The target was an RNA recognition motif domain-containing protein from Puia, possibly a single domain of it.

Target sequence: MQIRIGNLNVMTTQKQLAELFFPFGKVTSSKIESSDPKGRSRRIGFIEMNNLCGKEAIRKLHLLLFMNSYIEVDEVFS

Starting nanobody, numbered sequentially along the chain: QVQLQESGGGLVQAGGSLTLSCAVSGLTLSDYSMGWFRQAPGKEREFVAAIYRSFGITYYTDSVKGRFTISRDNAKNTVFLQMNSLKPEDTAVYYCAALNFDRGYSYYDPGSAAYWGQGTQVTVSS

Backbone model:
Amino acid sequence: MQIRIGNLNVMTTQKQLAELFFPFGKVTSSKIESSDPKGRSRRIGFIEMNNLCGKEAIRKLHLLLFMNSYIEVDEVFS
Amino acid sequence: QVQLQESGGGLVQAGGSLTLSCAVSGLTLSDYSMGWFRQAPGKEREFVAAIYRSFGITYYTDSVKGRFTISRDNAKNTVFLQMNSLKPEDTAVYYCAALNFDRGYSYYDPGSAAYWGQGTQVTVSS
């Protein structure tokens, strides 16, 4: 499944985002959207992982206080 | 060379409290996520609580949430499990574990454990 993480701290890195998801299972993709050019974080990230692991991650992480921001974690259906 | 030694188990009445300790040697505690699992007679070892080495995040199985608190003291190389409002269903051998999440195992999967303690018995009487 693909998972969207909104309201990330502007300083959150792709590595930190991947690390946040490691306890739930194998992370096959981690990326953070940046504004063009020179890439201020758009405060939106994406994680790919298997369906069961991803559902548990959404359940545990949605509205978690992470780096002083309450993150929004949702499944991407398309 | 790595040793995890649990202590603090015993017999307690329902509604009571216990504090479990896990003394760790042969590794640096701050480099590892740490967890507690338990095994009741005739059942598989099940997840209780974990503390992730990054970000200070803790995880609990739903049946202990609000009653148990995992913590660590990195200077003493010791992990704790504070167990409050104990129920007979909490009766089990409790195991400390050093966890590694980057192999694709979930925090609740015993396969996440790189090292296990020997266990300490907790018995909750009604």

All structures were computed rather than measured, and each change in binding reflects how a structure prediction model judged that variant's interface.

Round 1 tested Y52W+F101L+S106A, which was less likely to bind than the starting design, by the model. Binder Y52, in CDR2, had packed against target E19 and P23 and hydrogen-bonded to the E19 backbone. In CDR3, F101 had rested on target F22 and P23, while S106 had touched target F24 and hydrogen-bonded to its backbone. The mutations enlarged one ring, removed another and deleted a hydroxyl. The variant had no reliable pose, so the loss could not be traced to any one of them, and the starting design remained the baseline.

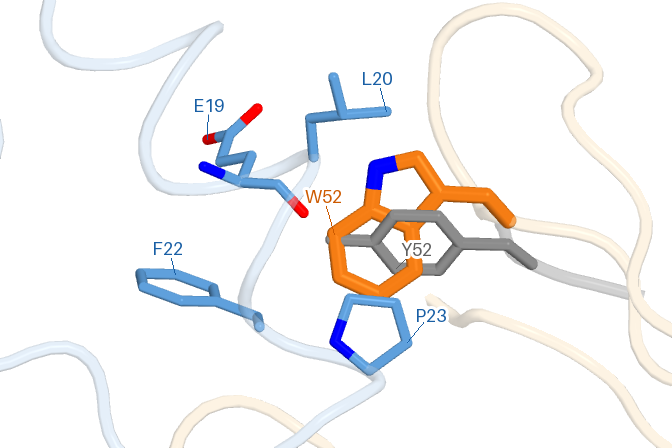
Y52W near target E19, L20, F22 and P23, with the old side chain in gray, the new one in orange and target residues in blue. Here and below, any dashes link polar atoms that lie close in one sampled model; some don't hold up in repeat predictions, and the text doesn't count them.

In round 2, I57L+Y59W+S106V made the modelled interface deteriorate. In the binder's CDR2, I57 had only grazed target L20 and L64, and Y59 had lain against target P23 and F24. Tryptophan needs more room than tyrosine, and valine lacks the hydroxyl of S106, so either might have disturbed the fit around F24. The model could not place the variant with confidence, and all three mutations were dropped.

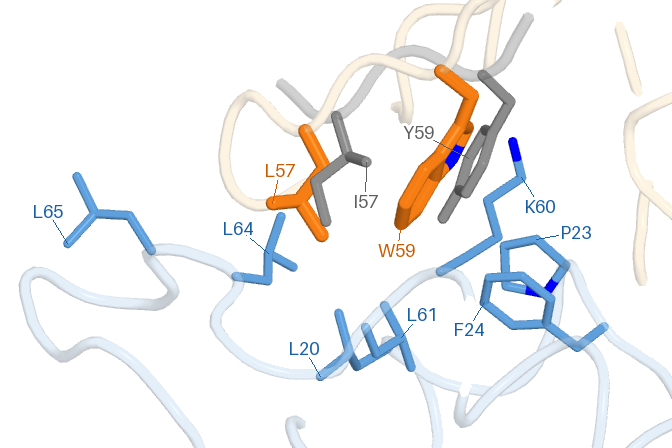
Y59W and I57L with target L20, P23, F24, K60 and L64.

Round 3 introduced Y59Q alone, and the design became far less likely to bind, by the model. A flexible polar side chain replaced the ring that had covered target P23 and F24, and no dependable pose emerged. The starting interface probably relied on that aromatic packing, and Y59 was retained.

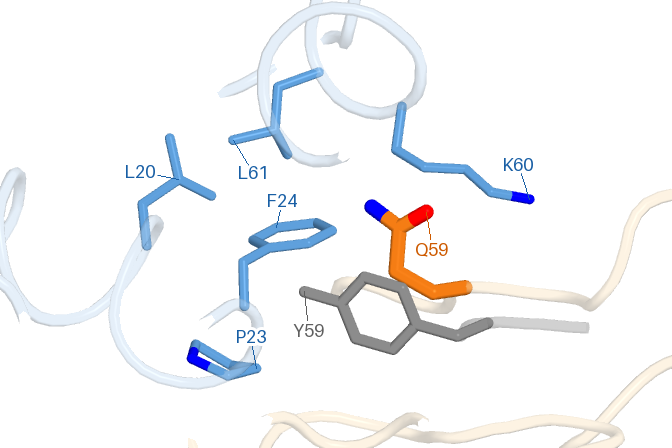
Y59Q beside target L20, P23, F24 and K60.

With S106R in round 4, the modelled interface deteriorated sharply. The small binder serine had sat close enough to target F24 to hydrogen-bond to its backbone. A long, charged arginine may have been unable to preserve that arrangement, although the pose was too uncertain to show it. The baseline was unchanged.

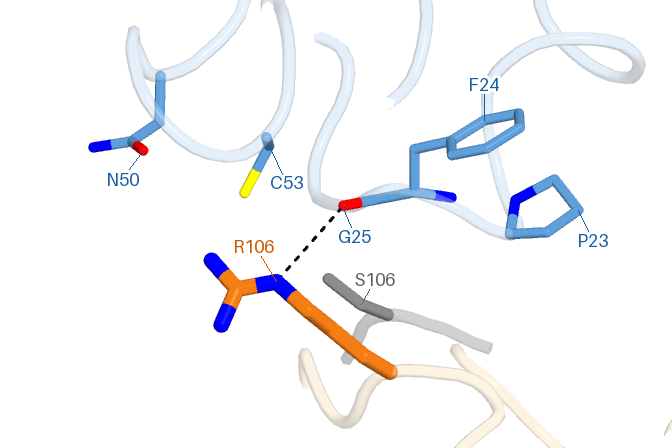
S106R near target P23, F24, G25 and C53.

Round 5 tested D102S, which left the nanobody less likely to bind, by the model. Binder D102, in CDR3, had packed against target F22 without forming a salt bridge. Serine shortened the side chain and removed its charge, but with no credible pose for the variant, the contacts did not reveal which change mattered. D102 was kept.

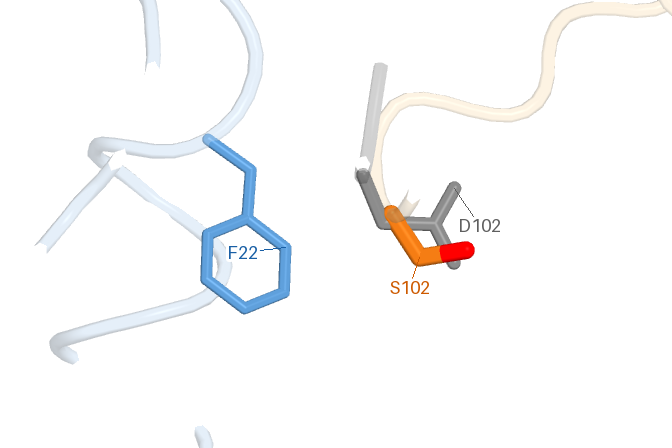
D102S next to target F22.

Round 6 combined Y32N+F101L+S106A, and the modelled interface deteriorated. Binder Y32, in CDR1, had made no consistent contact with the target, whereas F101 and S106 had both met the target stretch from F22 to F24. Placement was again uncertain, and the variant was discarded. The loss shared with round 1 cast suspicion on F101L and S106A without separating them.

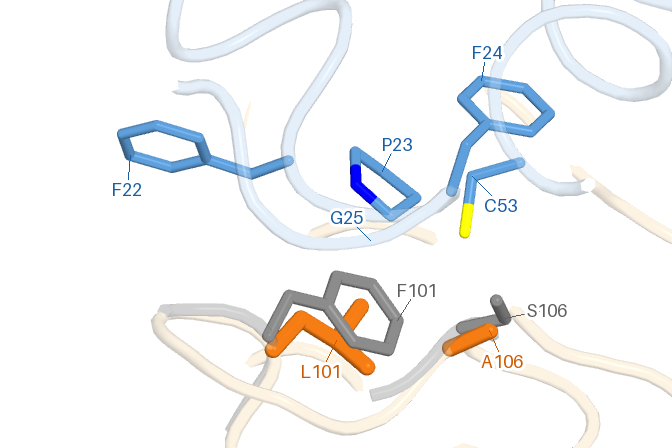
S106A and F101L with target F22, P23, F24 and G25.

In round 7, S33Y made the design far more likely to bind, by the model. The CDR1 serine had no stable target contact, but tyrosine reached across to pack on target F22 and P23 and hydrogen-bond to the E19 backbone. Its neighbors also rearranged. Binder Y52 moved its packing and hydrogen bond from target E19 to L20, binder F55 lost contact with E19, and binder R53 formed a salt bridge with E19. The tyrosine probably suited this site because it offered both a flat surface for the exposed nonpolar residues and a hydroxyl at the end of a long reach. This variant became the baseline.

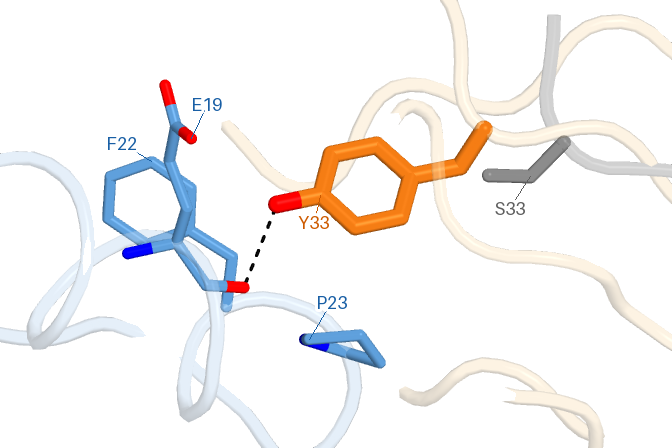
S33Y with target E19, F22 and P23.

Round 8 added Y52W+R53K+S106R, and the modelled interface improved. Binder W52 kept the hydrogen bond to the target L20 backbone and the packing on L20 and P23, and its larger ring also reached F24. K53 preserved the salt bridge to target E19 without the close approach to the like-charged target K15 seen with arginine. R106 lost the serine's hydrogen bond but lay against target F24. Broader packing and less repulsion were both plausible causes, though none of the mutations was isolated here. All three entered the baseline, including S106R, which had been damaging on its own in the starting design.

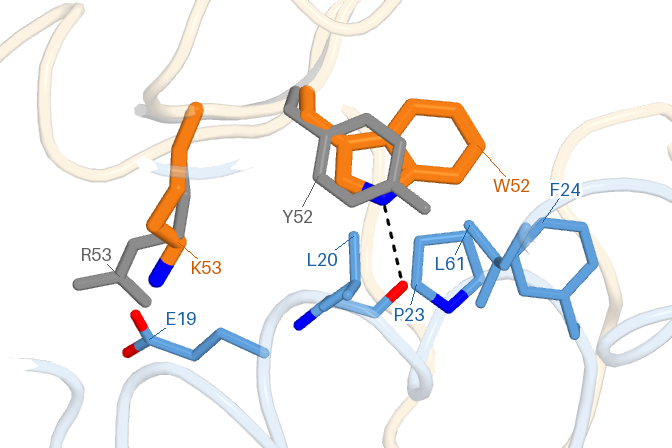
Y52W and R53K with target E19, L20, P23 and F24.

K53H, in round 9, was far less likely to bind than the baseline, by the model. Histidine still touched target E19 but formed no salt bridge, as expected of a shorter and mostly uncharged side chain. Binder W52 also lost contact with target F24. Binder R106 gained a salt bridge and Y107 a hydrogen bond to target E56, but these evidently did not compensate. The result suggested that a positive charge facing E19 was important, and K53 stayed.

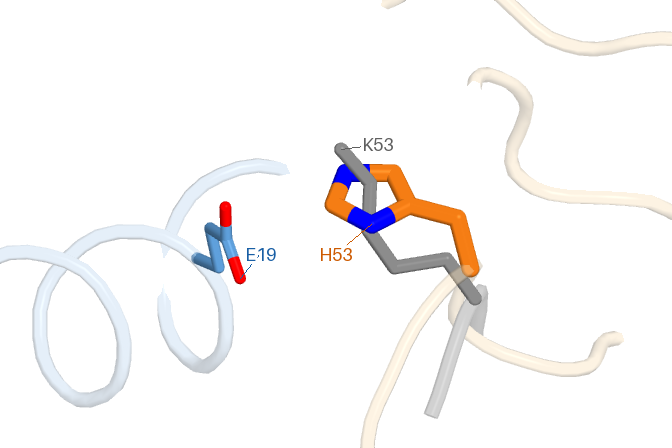
K53H opposite target E19.

Round 10 returned to Y59Q, and the modelled interface improved. In this baseline, binder Y59 had packed on target F24 and K60 and hydrogen-bonded to the K60 backbone. Glutamine kept only the packing on K60, and binder K53 lost its packing on target E19 while keeping the salt bridge. These reduced contacts did not explain the gain. One possible reason for the contrast with round 3 was that binder W52 now covered F24, making a second ring there dispensable. Y59Q was carried forward.

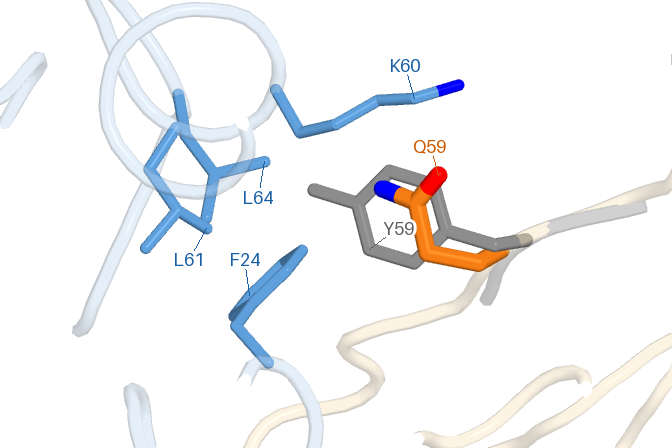
Y59Q near target F24, K60, L61 and L64.

The modelled interface deteriorated markedly with Y33E in round 11. Glutamate still touched target P23 but lost the hydrogen bond to the E19 backbone. The salt bridge from binder K53 to E19 disappeared too, as did the packing of binder I57 on target F66. Like the original serine, glutamate lacked the tyrosine's ring and reach, and it also placed a negative charge near E19, which probably added to the loss. Y33 was retained.

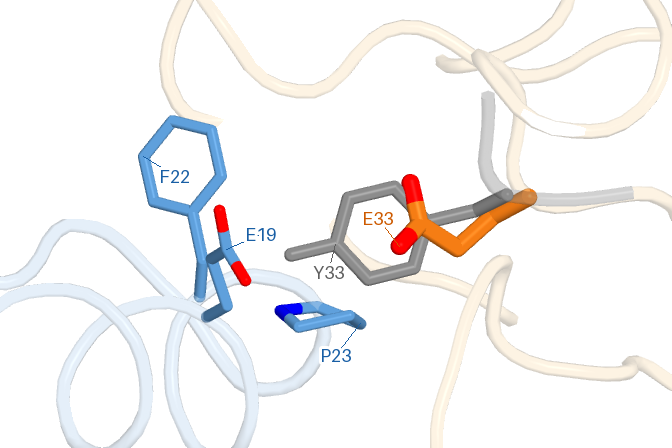
Y33E with target E19, F22 and P23.

Round 12 tested F55I+F101I+R106F, a combination far less likely to bind, by the model. Binder F55 had packed on target Q16, F66 and M67, and F101 on target F22 and P23, while R106 had only brushed P23, F24 and C53. Exchanging two flat rings for branched aliphatic side chains may have loosened both ends of the contact surface. No reliable pose was available to apportion the effect, and the baseline stood.

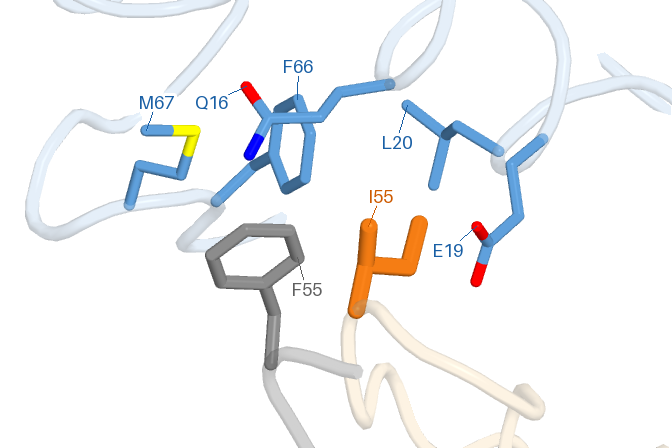
F55I near target Q16, L20, F66 and M67.

In round 13, Y107F left the modelled interface essentially unchanged. This CDR3 residue kept its backbone-to-backbone hydrogen bond with target P23 and its packing on P23 and F24. Neither interaction requires the tyrosine hydroxyl, which probably explained the tolerance. Binder R106 gained a salt bridge to target E56 with no evident net benefit, and Y107 remained in the baseline.

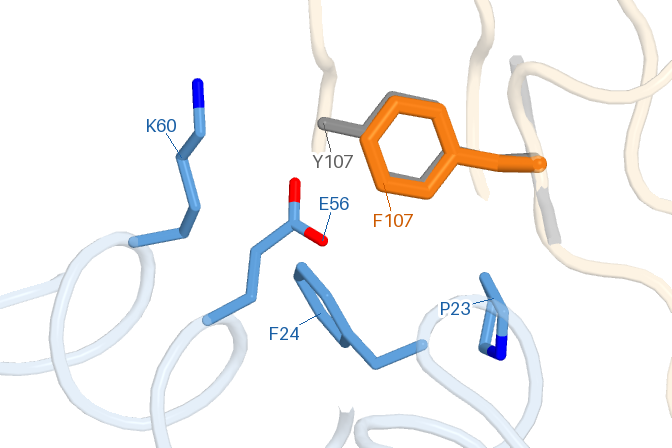
Y107F with target P23, F24, E56 and K60.

Round 14 introduced F101Y, and the nanobody was less likely to bind, by the model. Tyrosine packed on target F22 and P23 just as phenylalanine had, so the contacts did not account for the decline. The added hydroxyl gained no hydrogen bond to the target and may have been poorly accommodated beside this nonpolar patch. The mutation was not kept.

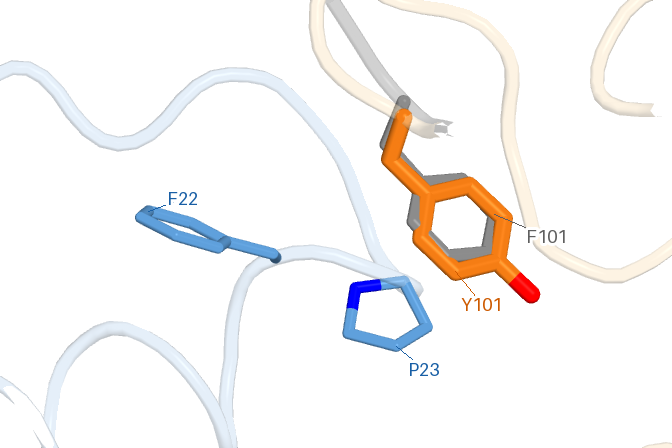
F101Y against target F22 and P23.

Y33D+F55L+I57F followed in round 15, and the modelled interface deteriorated severely. Aspartate replaced the binder tyrosine that had engaged target E19 and P23, and leucine removed the ring that had met target Q16, F66 and M67. Phenylalanine added bulk where I57 had fitted against target L20, L64 and F66. The acidic residue at position 33 echoed round 11, but the pose was uncertain and any of the three could have contributed. None was adopted.

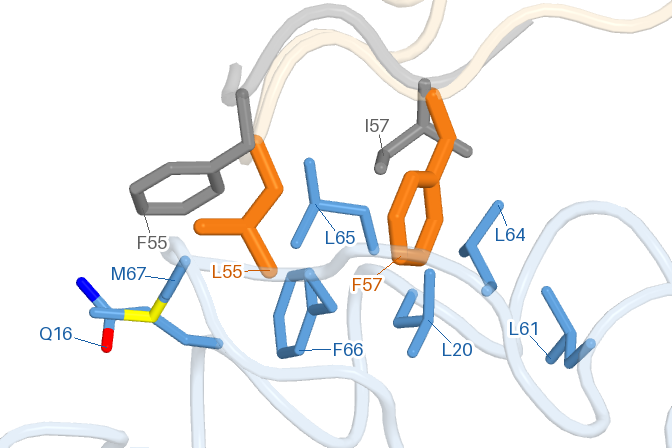
I57F and F55L, with the variant laid onto the earlier design's pose, near target Q16, L20, L64, F66 and M67.

In round 16, F101I alone made the design far less likely to bind, by the model. Isoleucine still contacted target F22 and P23, and binder K53 regained its packing on target E19, so the contacts again offered little explanation. Together with F101Y, the result suggested that this site preferred a side chain that was both flat and nonpolar. It also showed that F101I could by itself cause a large loss like that of round 12. F101 was retained.

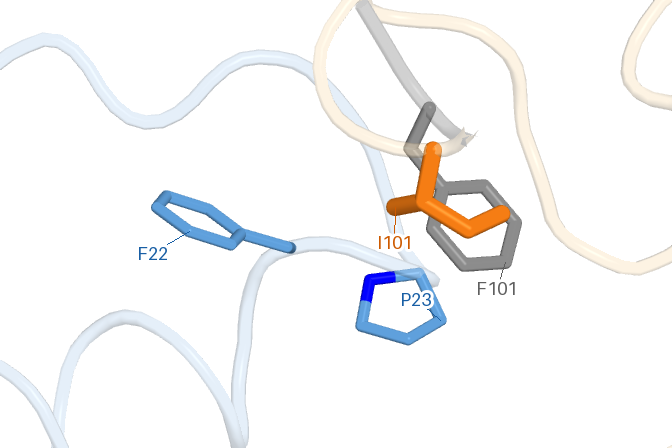
F101I against target F22 and P23.

The best design overall was the round 10 variant, S33Y+Y52W+R53K+Y59Q+S106R. Its interface was predicted with confidence, and it was far more likely to bind than the starting nanobody, by the model.

Final sequence: QVQLQESGGGLVQAGGSLTLSCAVSGLTLSDYYMGWFRQAPGKEREFVAAIWKSFGITQYTDSVKGRFTISRDNAKNTVFLQMNSLKPEDTAVYYCAALNFDRGYRYYDPGSAAYWGQGTQVTVSS

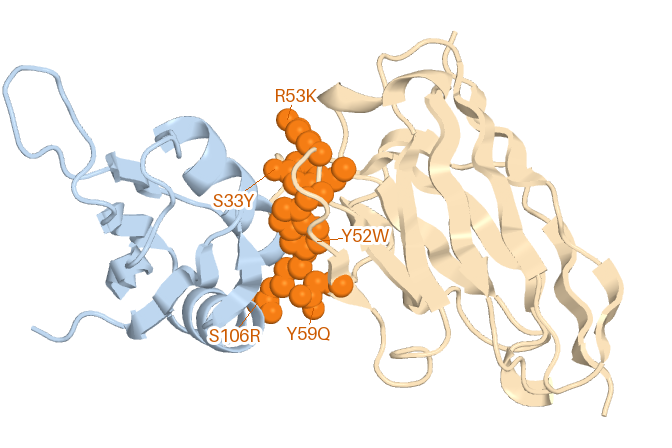
The whole final complex, with the target in pale blue, the binder in pale orange and side chains that differ from the start as orange spheres.

The predictions favored aromatic side chains around the target's helical patch of L20, F22, P23 and F24. The clearest preferences were for binder Y33, which packed on P23 and hydrogen-bonded to the E19 backbone, and F101, which covered F22 and P23. Either tyrosine or phenylalanine served at binder position 107, and W52 spanned target L20, P23 and F24, although its benefit was never isolated. Target E19 favored a long, positively charged partner, lysine or arginine, at binder position 53. Binder F55 and I57 covered the neighboring nonpolar surface around target F66, but were only mutated in combinations.

The predictions argued against serine or an acidic residue at binder position 33, histidine at 53, and tyrosine or isoleucine at 101. Salt bridges to target E56 brought no evident advantage. Q59 and R106 appeared in improved designs only after Y33 was in place, so their predicted value depended on the rest of the interface.